Designing an antibody Fv against a DUF2384 protein from Pseudomonas monteilii

A tryptophan on a helix near the N-terminus was the most distinctive residue of this site on the DUF2384 domain-containing protein from Pseudomonas monteilii. Nearby lay other helical surfaces and loops bearing several acidic side chains. The structures here were modeled, so every effect on binding should be read as a prediction, not a measurement.

Target sequence: MDHSERVWLLAEQVLGDKVKAAIWLSLPRADFDGCSAAEILGERNGCQRVIELLERLLNEHAGCTALAKATALH

Starting Fv: VH: QVQLQQSGAELVKPGASVKISCKASGYTFTFFFMNWVKQRPGKGLEWIGQIFPSIGLINYNGKFKGKATLTADKSSSTAYMQFSSLTSEDSAVYFCARTGGRGGPGLAYWGQGTTLTVSS VL: DIQMTQTTSSLSASLGDRVSISCRASQDVNKYLNWYQQKPDGTVKLLIHYASNLHSGVPSRFSGSGFGTDYSLTITNLEQEDIATYFCQQRGGIVWTFGAGTKLEIK

Co-folded model of the target and the binder:
């Protein structure tokens, strides 16, 4: 499996669908000096940097989901 | 060196369909988004959308969704854009453009353009 | 969609001059702003990304600046090869949009 394919599949999993994944991967980021995540995939360790970012987002997403559920019970 | 070679000019009638190609060389085709841009005189440039050839992920400008269909053939390193139900408003030069990588994000590499003329 | 406005459609200058080309966004684009050069033969090249970062191989006489909604491209020591149309483009939104372009002529 291509390393970039792993990143795309993980992004789809974390963000919920292919369109959201494509949007997220194509948006520029200040922490990548104006590059998008997709644009750094070809760099040495670029895929790993993006995987780590997606894993952090997954942890934040899970936390947000839990908070939203708790808020709705009010 | 990165090269994007587009198919030749097209002259078609209203209501027809057309498929424009963009053959990539000098890089790993599947690792980069391929973008399409429309240029009409006096109307500037319009981004049509992008495709990631590795797994066929597509993001369209909503203005062109339903008008343009983006595809890619990994075995030939060729991206395609197909239009349907052509009108005179579709007459333009169409570019394919690859996103950059390190040192050149955005539309770093451009094809030579394909002129489409829709005329009765 | 974010509208990009280049109010100057064309300008004329002399060799060796300094010119600036303005670009205004309809909302904050957070420096996610690129500049492109289109030569008369139709060839398009990326000049500047992230408002001020010079693309590899572009002469240092090109520079970009700005933040928020107001951006500019500056060219110093104009050369004959600088005859072109210059486009700004934002990529801060989901839909990327371009300015209408500024055509530069050299007398």
């Amino acid at each position: 499996m291509d390393h970039s394919e792993r990143v795309w599949l993980l992004a789809e999993q974390v963000l919920g669908d292919k369109v959201k994944a494509a949007i997220w991967l194509s948006l520029p980021r200040a922490d990548f000096d104006g590059c998008s995540a997709a644009e750094i995939l070809g760099e040495r360790n670029g895929c790993q940097r993006v995987i780590e970012l997606l894993e952090r987002l997954l942890n934040e997403h899970a936390g947000c989901t839990a908070l939203a559920k708790a808020t709705a019970l009010h | 060196q990165v090269q994007l070679q587009q198919s030749g000019a097209e002259l078609v009638k209203p209501g027809a369909s057309v498929k424009i190609s963009c053959k990539a060389s000098g890089y790993t085709f599947t690792f980069f988004f391929m973008n399409w841009v429309k240029q009409r005189p006096g109307k500037g440039l319009e981004w049509i959308g992008q495709i990631f050839p590795s797994i066929g992920l597509i993001n369209y400008n909503g203005k062109f969704k339903g008008k343009a269909t983006l595809t890619a053939d990994k075995s030939s390193s060729t991206a395609y854009m197909q239009f349907s139900s052509l009108t005179s408003e579709d007459s333009a030069v169409y570019f394919c453009a690859r996103t950059g990588g390190r040192g050149g994000p955005g539309l770093a590499y451009w094809g030579q353009g394909t002129t489409l003329t829709v005329s009765s | 969609d974010i509208q990009m406005t280049q109010t100057t459609s064309s300008l004329s200058a002399s060799l060796g001059d300094r010119v600036s080309i303005s670009c205004r966004a309809s909302q904050d684009v957070n420096k996610y702003l690129n500049w492109y050069q289109q030569k008369p033969d139709g060839t398009v090249k990326l000049l500047i990304h992230y408002a001020s970062n010079l693309h590899s191989g572009v002469p240092s006489r090109f520079s970009g600046s700005g933040f928020g909604t107001d951006y500019s491209l500056t060219i110093t020591n104009l050369e004959q090869e600088d005859i072109a149309t210059y486009f700004c483009q934002q990529r801060g939104g989901i839909v990327w949009t371009f300015g209408a372009g500024t055509k530069l002529e050299i007398k």

Binder residues are marked HC (heavy chain) or LC (light chain) and numbered sequentially along each chain. At the outset, HC F33, F52, I55 and L57 gathered around target W8, while LC Y32, Y50 and R91 faced the target stretch from P28 to E39. Each mutant was built from and compared with the template, the best design up to that point.

1. The first change was Y to D at LC position 32, in CDR-L1. The tyrosine had rested against target P28, R29 and G34 and hydrogen-bonded to the backbone of A30. Predicted affinity fell sharply. The mutant had no reliable pose, so no new contacts could be assigned. Aspartate was probably too short and polar to cover the loop as the ring had.

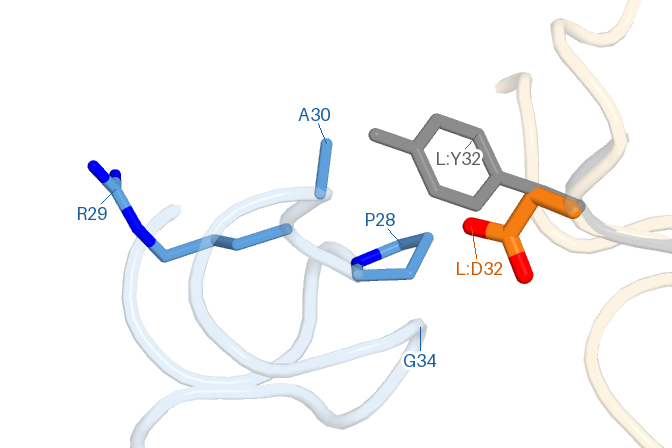
LC Y32D laid onto the template's pose near target P28, R29, A30 and G34, with the old side chain gray, the new one orange and target residues blue. In every panel, a dashed line is a polar contact in that particular model; the text follows the consensus of the predictions, so the two can differ.

2. Next came Y to L at LC position 32, replacing the same ring over target P28, R29, A30 and G34. This was a much poorer predicted binder, with no dependable placement on the target. Hydrophobicity alone seemed insufficient, since leucine has neither a flat face nor a hydroxyl to offer the A30 backbone.

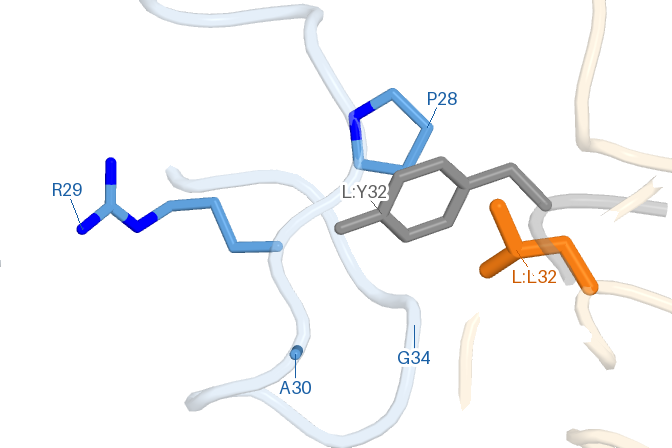
LC Y32L with target P28, R29, A30 and G34.

3. A change of F to Y at HC position 33 added a hydroxyl to a CDR-H1 ring that touched target W8, S26 and A38. Predicted affinity was essentially unchanged, and the template stayed. The tyrosine kept A38 and hydrogen-bonded to S26 but left W8. Elsewhere, gains such as HC F52 against target L41 came with losses such as the HC G106 backbone bond to target E39. These may have roughly canceled.

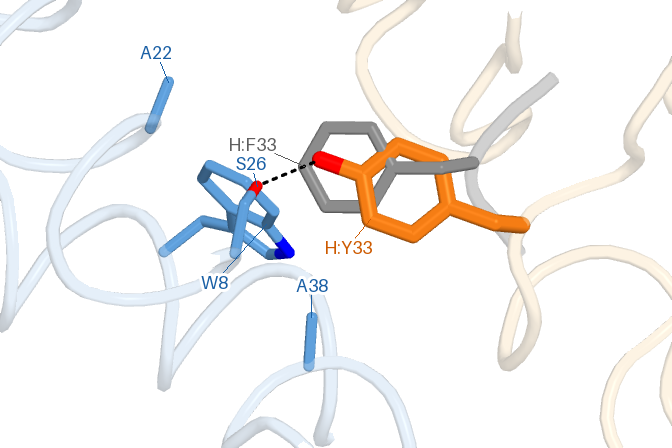
HC F33Y with target W8, A22, S26 and A38.

4. This mutant carried K to N at LC position 31, where the lysine had no lasting contact with the target. Predicted affinity rose, and the mutant became the template. The asparagine made no steady contact either. HC N59 gained a hydrogen bond to target S26 and HC P105 met target G34, while HC G106 lost its bond to target E39 and LC R91 left target P28. The contacts did not explain the gain, though an indirect effect on neighboring LC Y32 was conceivable.

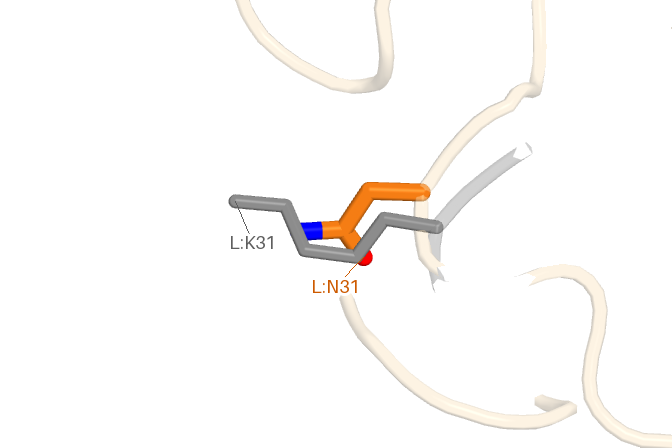
LC K31N, with no target residue close enough to draw.

5. In CDR-L3, the change was R to W at LC position 91, whose arginine formed a salt bridge with target E39. The predicted effect was strongly negative. No trustworthy pose emerged. Tryptophan cannot supply a countercharge to glutamate, and its rigid bulk may also have fitted badly.

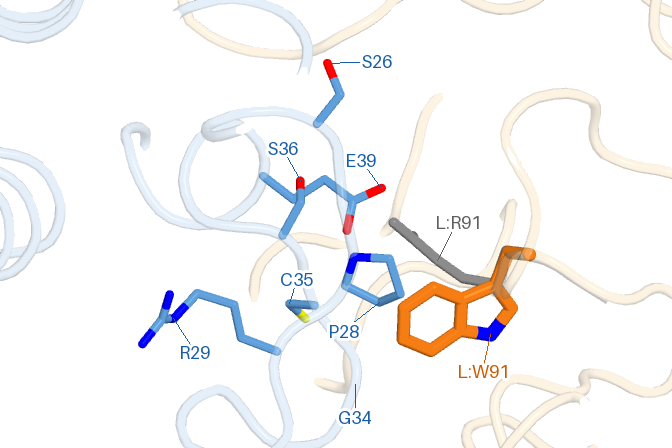
LC R91W laid onto the template's pose near target S26, P28, R29, G34, C35, S36 and E39.

6. With R to K at LC position 91, the partner of target E39 became a different basic residue. Predicted affinity dropped steeply, and the binding geometry was left uncertain. Charge alone was apparently not enough. Arginine reaches farther, and its flat guanidinium group can engage both oxygens of a carboxylate.

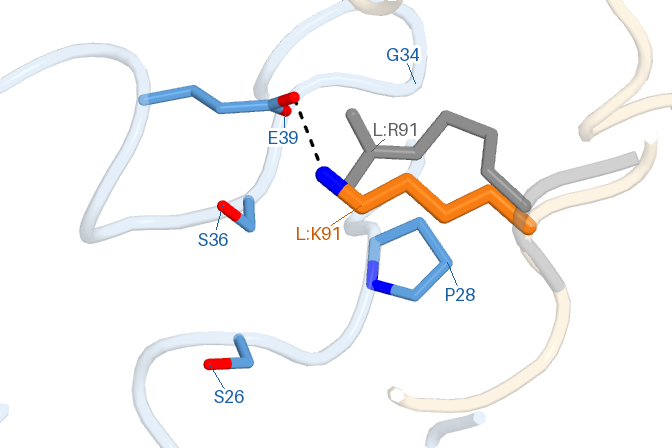
LC R91K with target S26, P28, G34, S36 and E39.

7. The next change, R to N at HC position 102, altered a CDR-H3 residue that lay against target E43. The mutant was a poorer predicted binder. Asparagine still touched E43 and added a hydrogen bond through its own backbone, while HC F33 lost target W8. A long, positive side chain may have suited this acidic neighborhood better, even without a steady salt bridge.

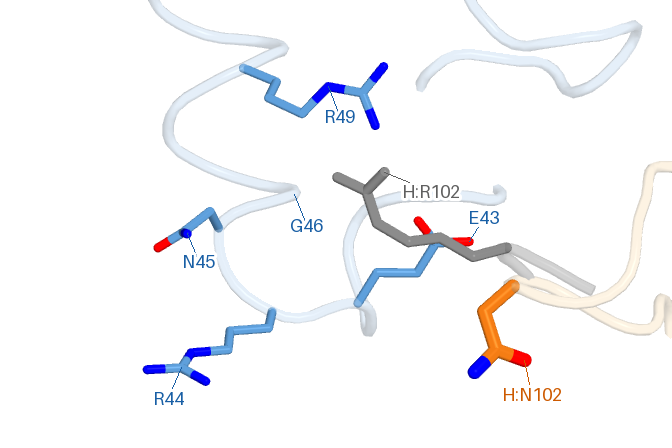
HC R102N with target E43, R44, N45, G46 and R49.

8. A change of Y to E at LC position 32 revisited the ring that covered target P28, R29 and G34 and bonded to A30. Predicted affinity fell a long way, and the model could not place the mutant with confidence. Glutamate might in principle pair with R29, but nothing supported that. Together with aspartate and leucine, it suggested a need for tyrosine's shape, its hydroxyl, or both.

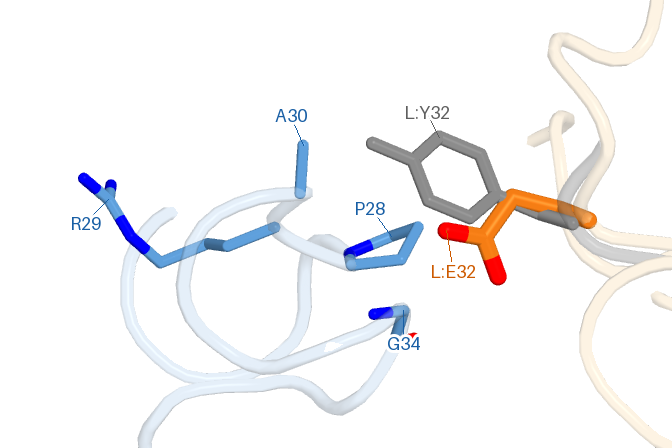
LC Y32E with target P28, R29, A30 and G34.

9. In CDR-L2, Y to F at LC position 50 removed the hydroxyl from a ring lying on target D33 and G34. The predicted effect was negative. Phenylalanine touched the same residues, so the contacts offered no explanation. The hydroxyl may simply have been better suited to the polar surroundings of D33.

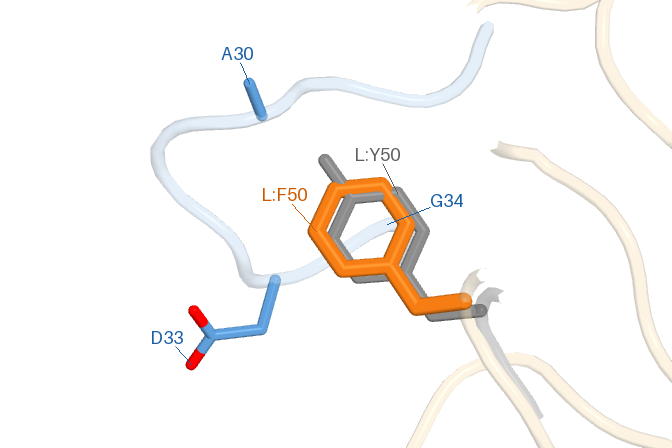
LC Y50F with target A30, D33 and G34.

10. This mutant had G to R at HC position 104, where glycine only grazed target C35. Predicted affinity fell. Arginine likewise just brushed C35, although the backbone of HC G103 gained a hydrogen bond to target E43. The added charge found no partner, and CDR-H3 may have depended on the backbone angles that glycine allows.

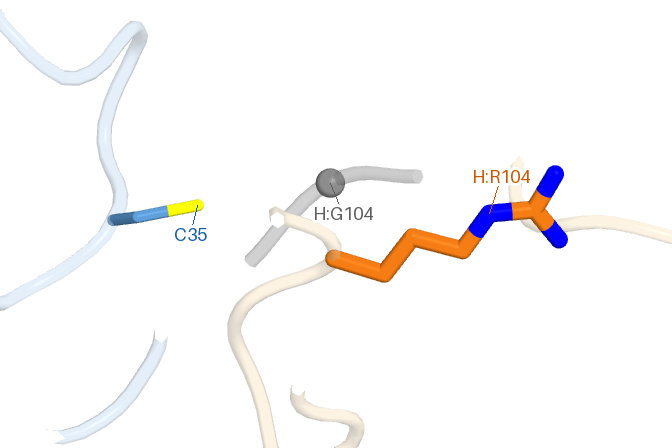
HC G104R with target C35.

11. In CDR-H2, N to T at HC position 59 replaced an amide that hydrogen-bonded to target S26. The result was a poorer predicted binder. Threonine lost that bond and made only a glancing contact with target A22, probably because its polar group sits closer to the backbone. A new salt bridge from HC R102 to target E43 and a restored bond from HC G106 to target E39 did not compensate.

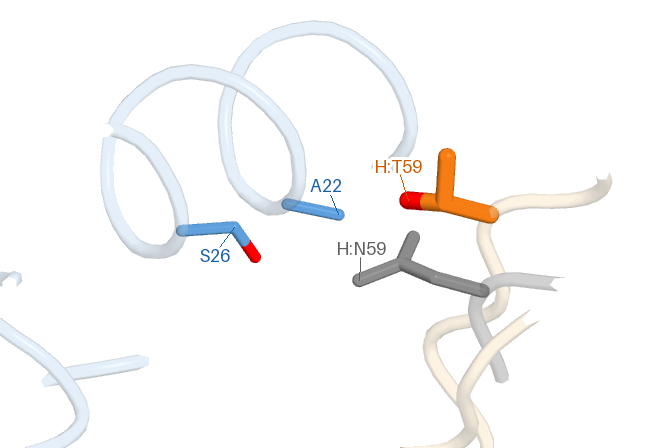
HC N59T with target A22 and S26.

12. The change T to N at HC position 30 affected a residue in faint contact with target D2. The predicted effect was positive, and this mutant became the template, retaining LC N31. The asparagine had no steady target contact. HC F33 gained target E39 and HC I55 gained target S4, while HC F33 and F52 left target W8 and HC T99 left E39. A resettling of the heavy-chain loops may have helped, but the contacts gave no clear cause.

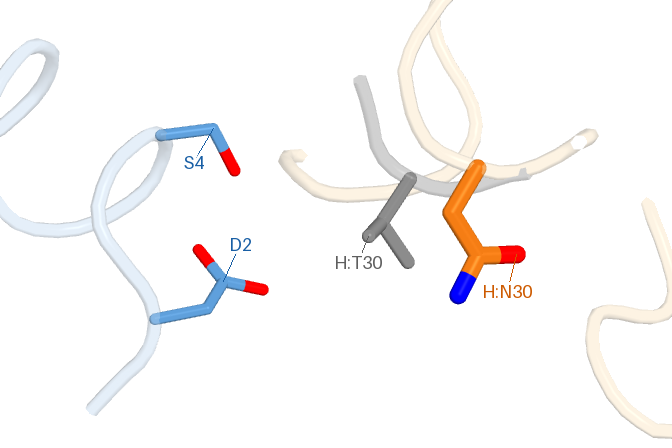
HC T30N with target D2 and S4.

13. On the new template, R to K at LC position 91 again replaced the arginine paired with target E39. Predicted affinity fell heavily, with no credible pose. Seeing this on both backgrounds strengthened the inference that arginine's geometry mattered as well as its charge.

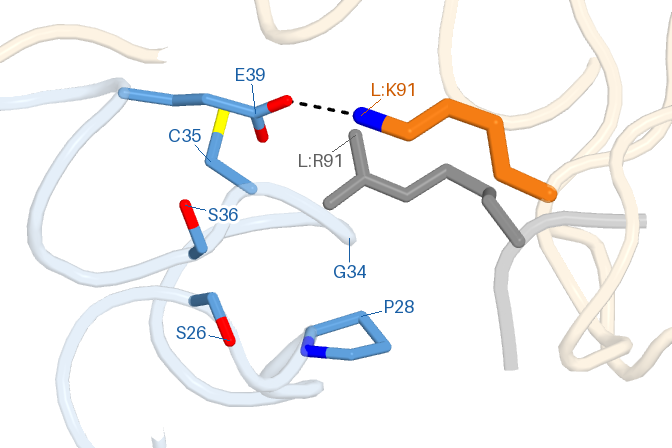
LC R91K with target S26, P28, G34, C35, S36 and E39.

14. A change of R to T at LC position 91 put a small, neutral residue in place of the salt bridge to target E39. This was a far poorer predicted binder, and its position on the target was unresolved. Threonine presumably lacked both the reach and the charge.

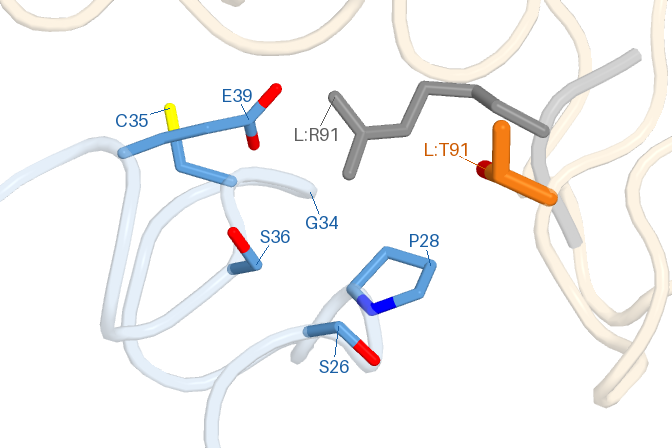
LC R91T with target S26, P28, G34, C35, S36 and E39.

15. Another mutant carried R to Y at LC position 91, again replacing the partner of target E39. The predicted effect was large and negative. Tyrosine leaned on target P28 and made no salt bridge. HC L57 gained target L25 and HC R102 paired with target E43, but HC F52 lost target L41, HC P105 lost target C35 and LC Y32 lost target R29. The arginine had probably helped position the surrounding interface.

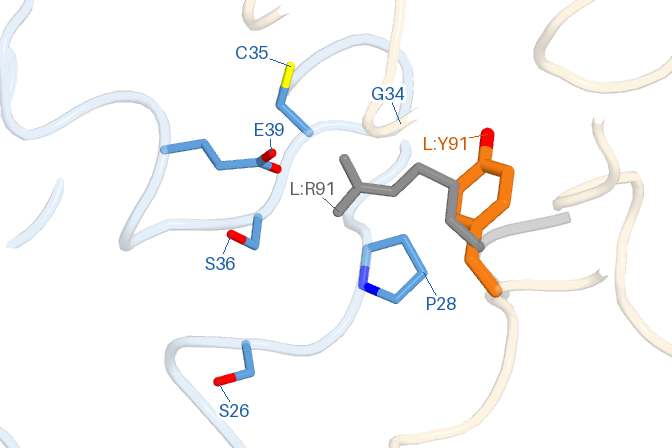
LC R91Y with target S26, P28, G34, C35, S36 and E39.

The best design overall was mutant 12, combining LC K31N and HC T30N. It was a far better predicted binder than the start, although its modeled interface was only moderately confident.

Final Fv: VH: QVQLQQSGAELVKPGASVKISCKASGYTFNFFFMNWVKQRPGKGLEWIGQIFPSIGLINYNGKFKGKATLTADKSSSTAYMQFSSLTSEDSAVYFCARTGGRGGPGLAYWGQGTTLTVSS VL: DIQMTQTTSSLSASLGDRVSISCRASQDVNNYLNWYQQKPDGTVKLLIHYASNLHSGVPSRFSGSGFGTDYSLTITNLEQEDIATYFCQQRGGIVWTFGAGTKLEIK

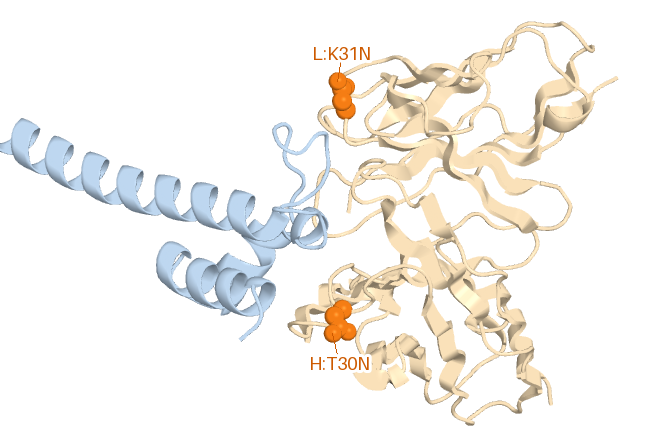
The final complex, with the target pale blue, the binder pale orange and the side chains that differ from the start as orange spheres.

The predictions favored, above all, arginine at LC 91 to pair with target E39, and tyrosine at LC 32 to cover target P28, R29 and G34 and bond to the A30 backbone. They also preferred tyrosine at LC 50 beside target D33, asparagine at HC 59 for target S26, arginine at HC 102 and glycine at HC 104. HC 33 accepted either phenylalanine or tyrosine. In the final model, HC F52 lay on target A38 and L41, HC I55 on target W8, and LC I94 on target I23 and L27, though these positions were never varied. Asparagine was favored at LC 31 and HC 30, without steady contact at either. The predictions argued against acidic or aliphatic replacements at LC 32, and against lysine, threonine or aromatic rings at LC 91.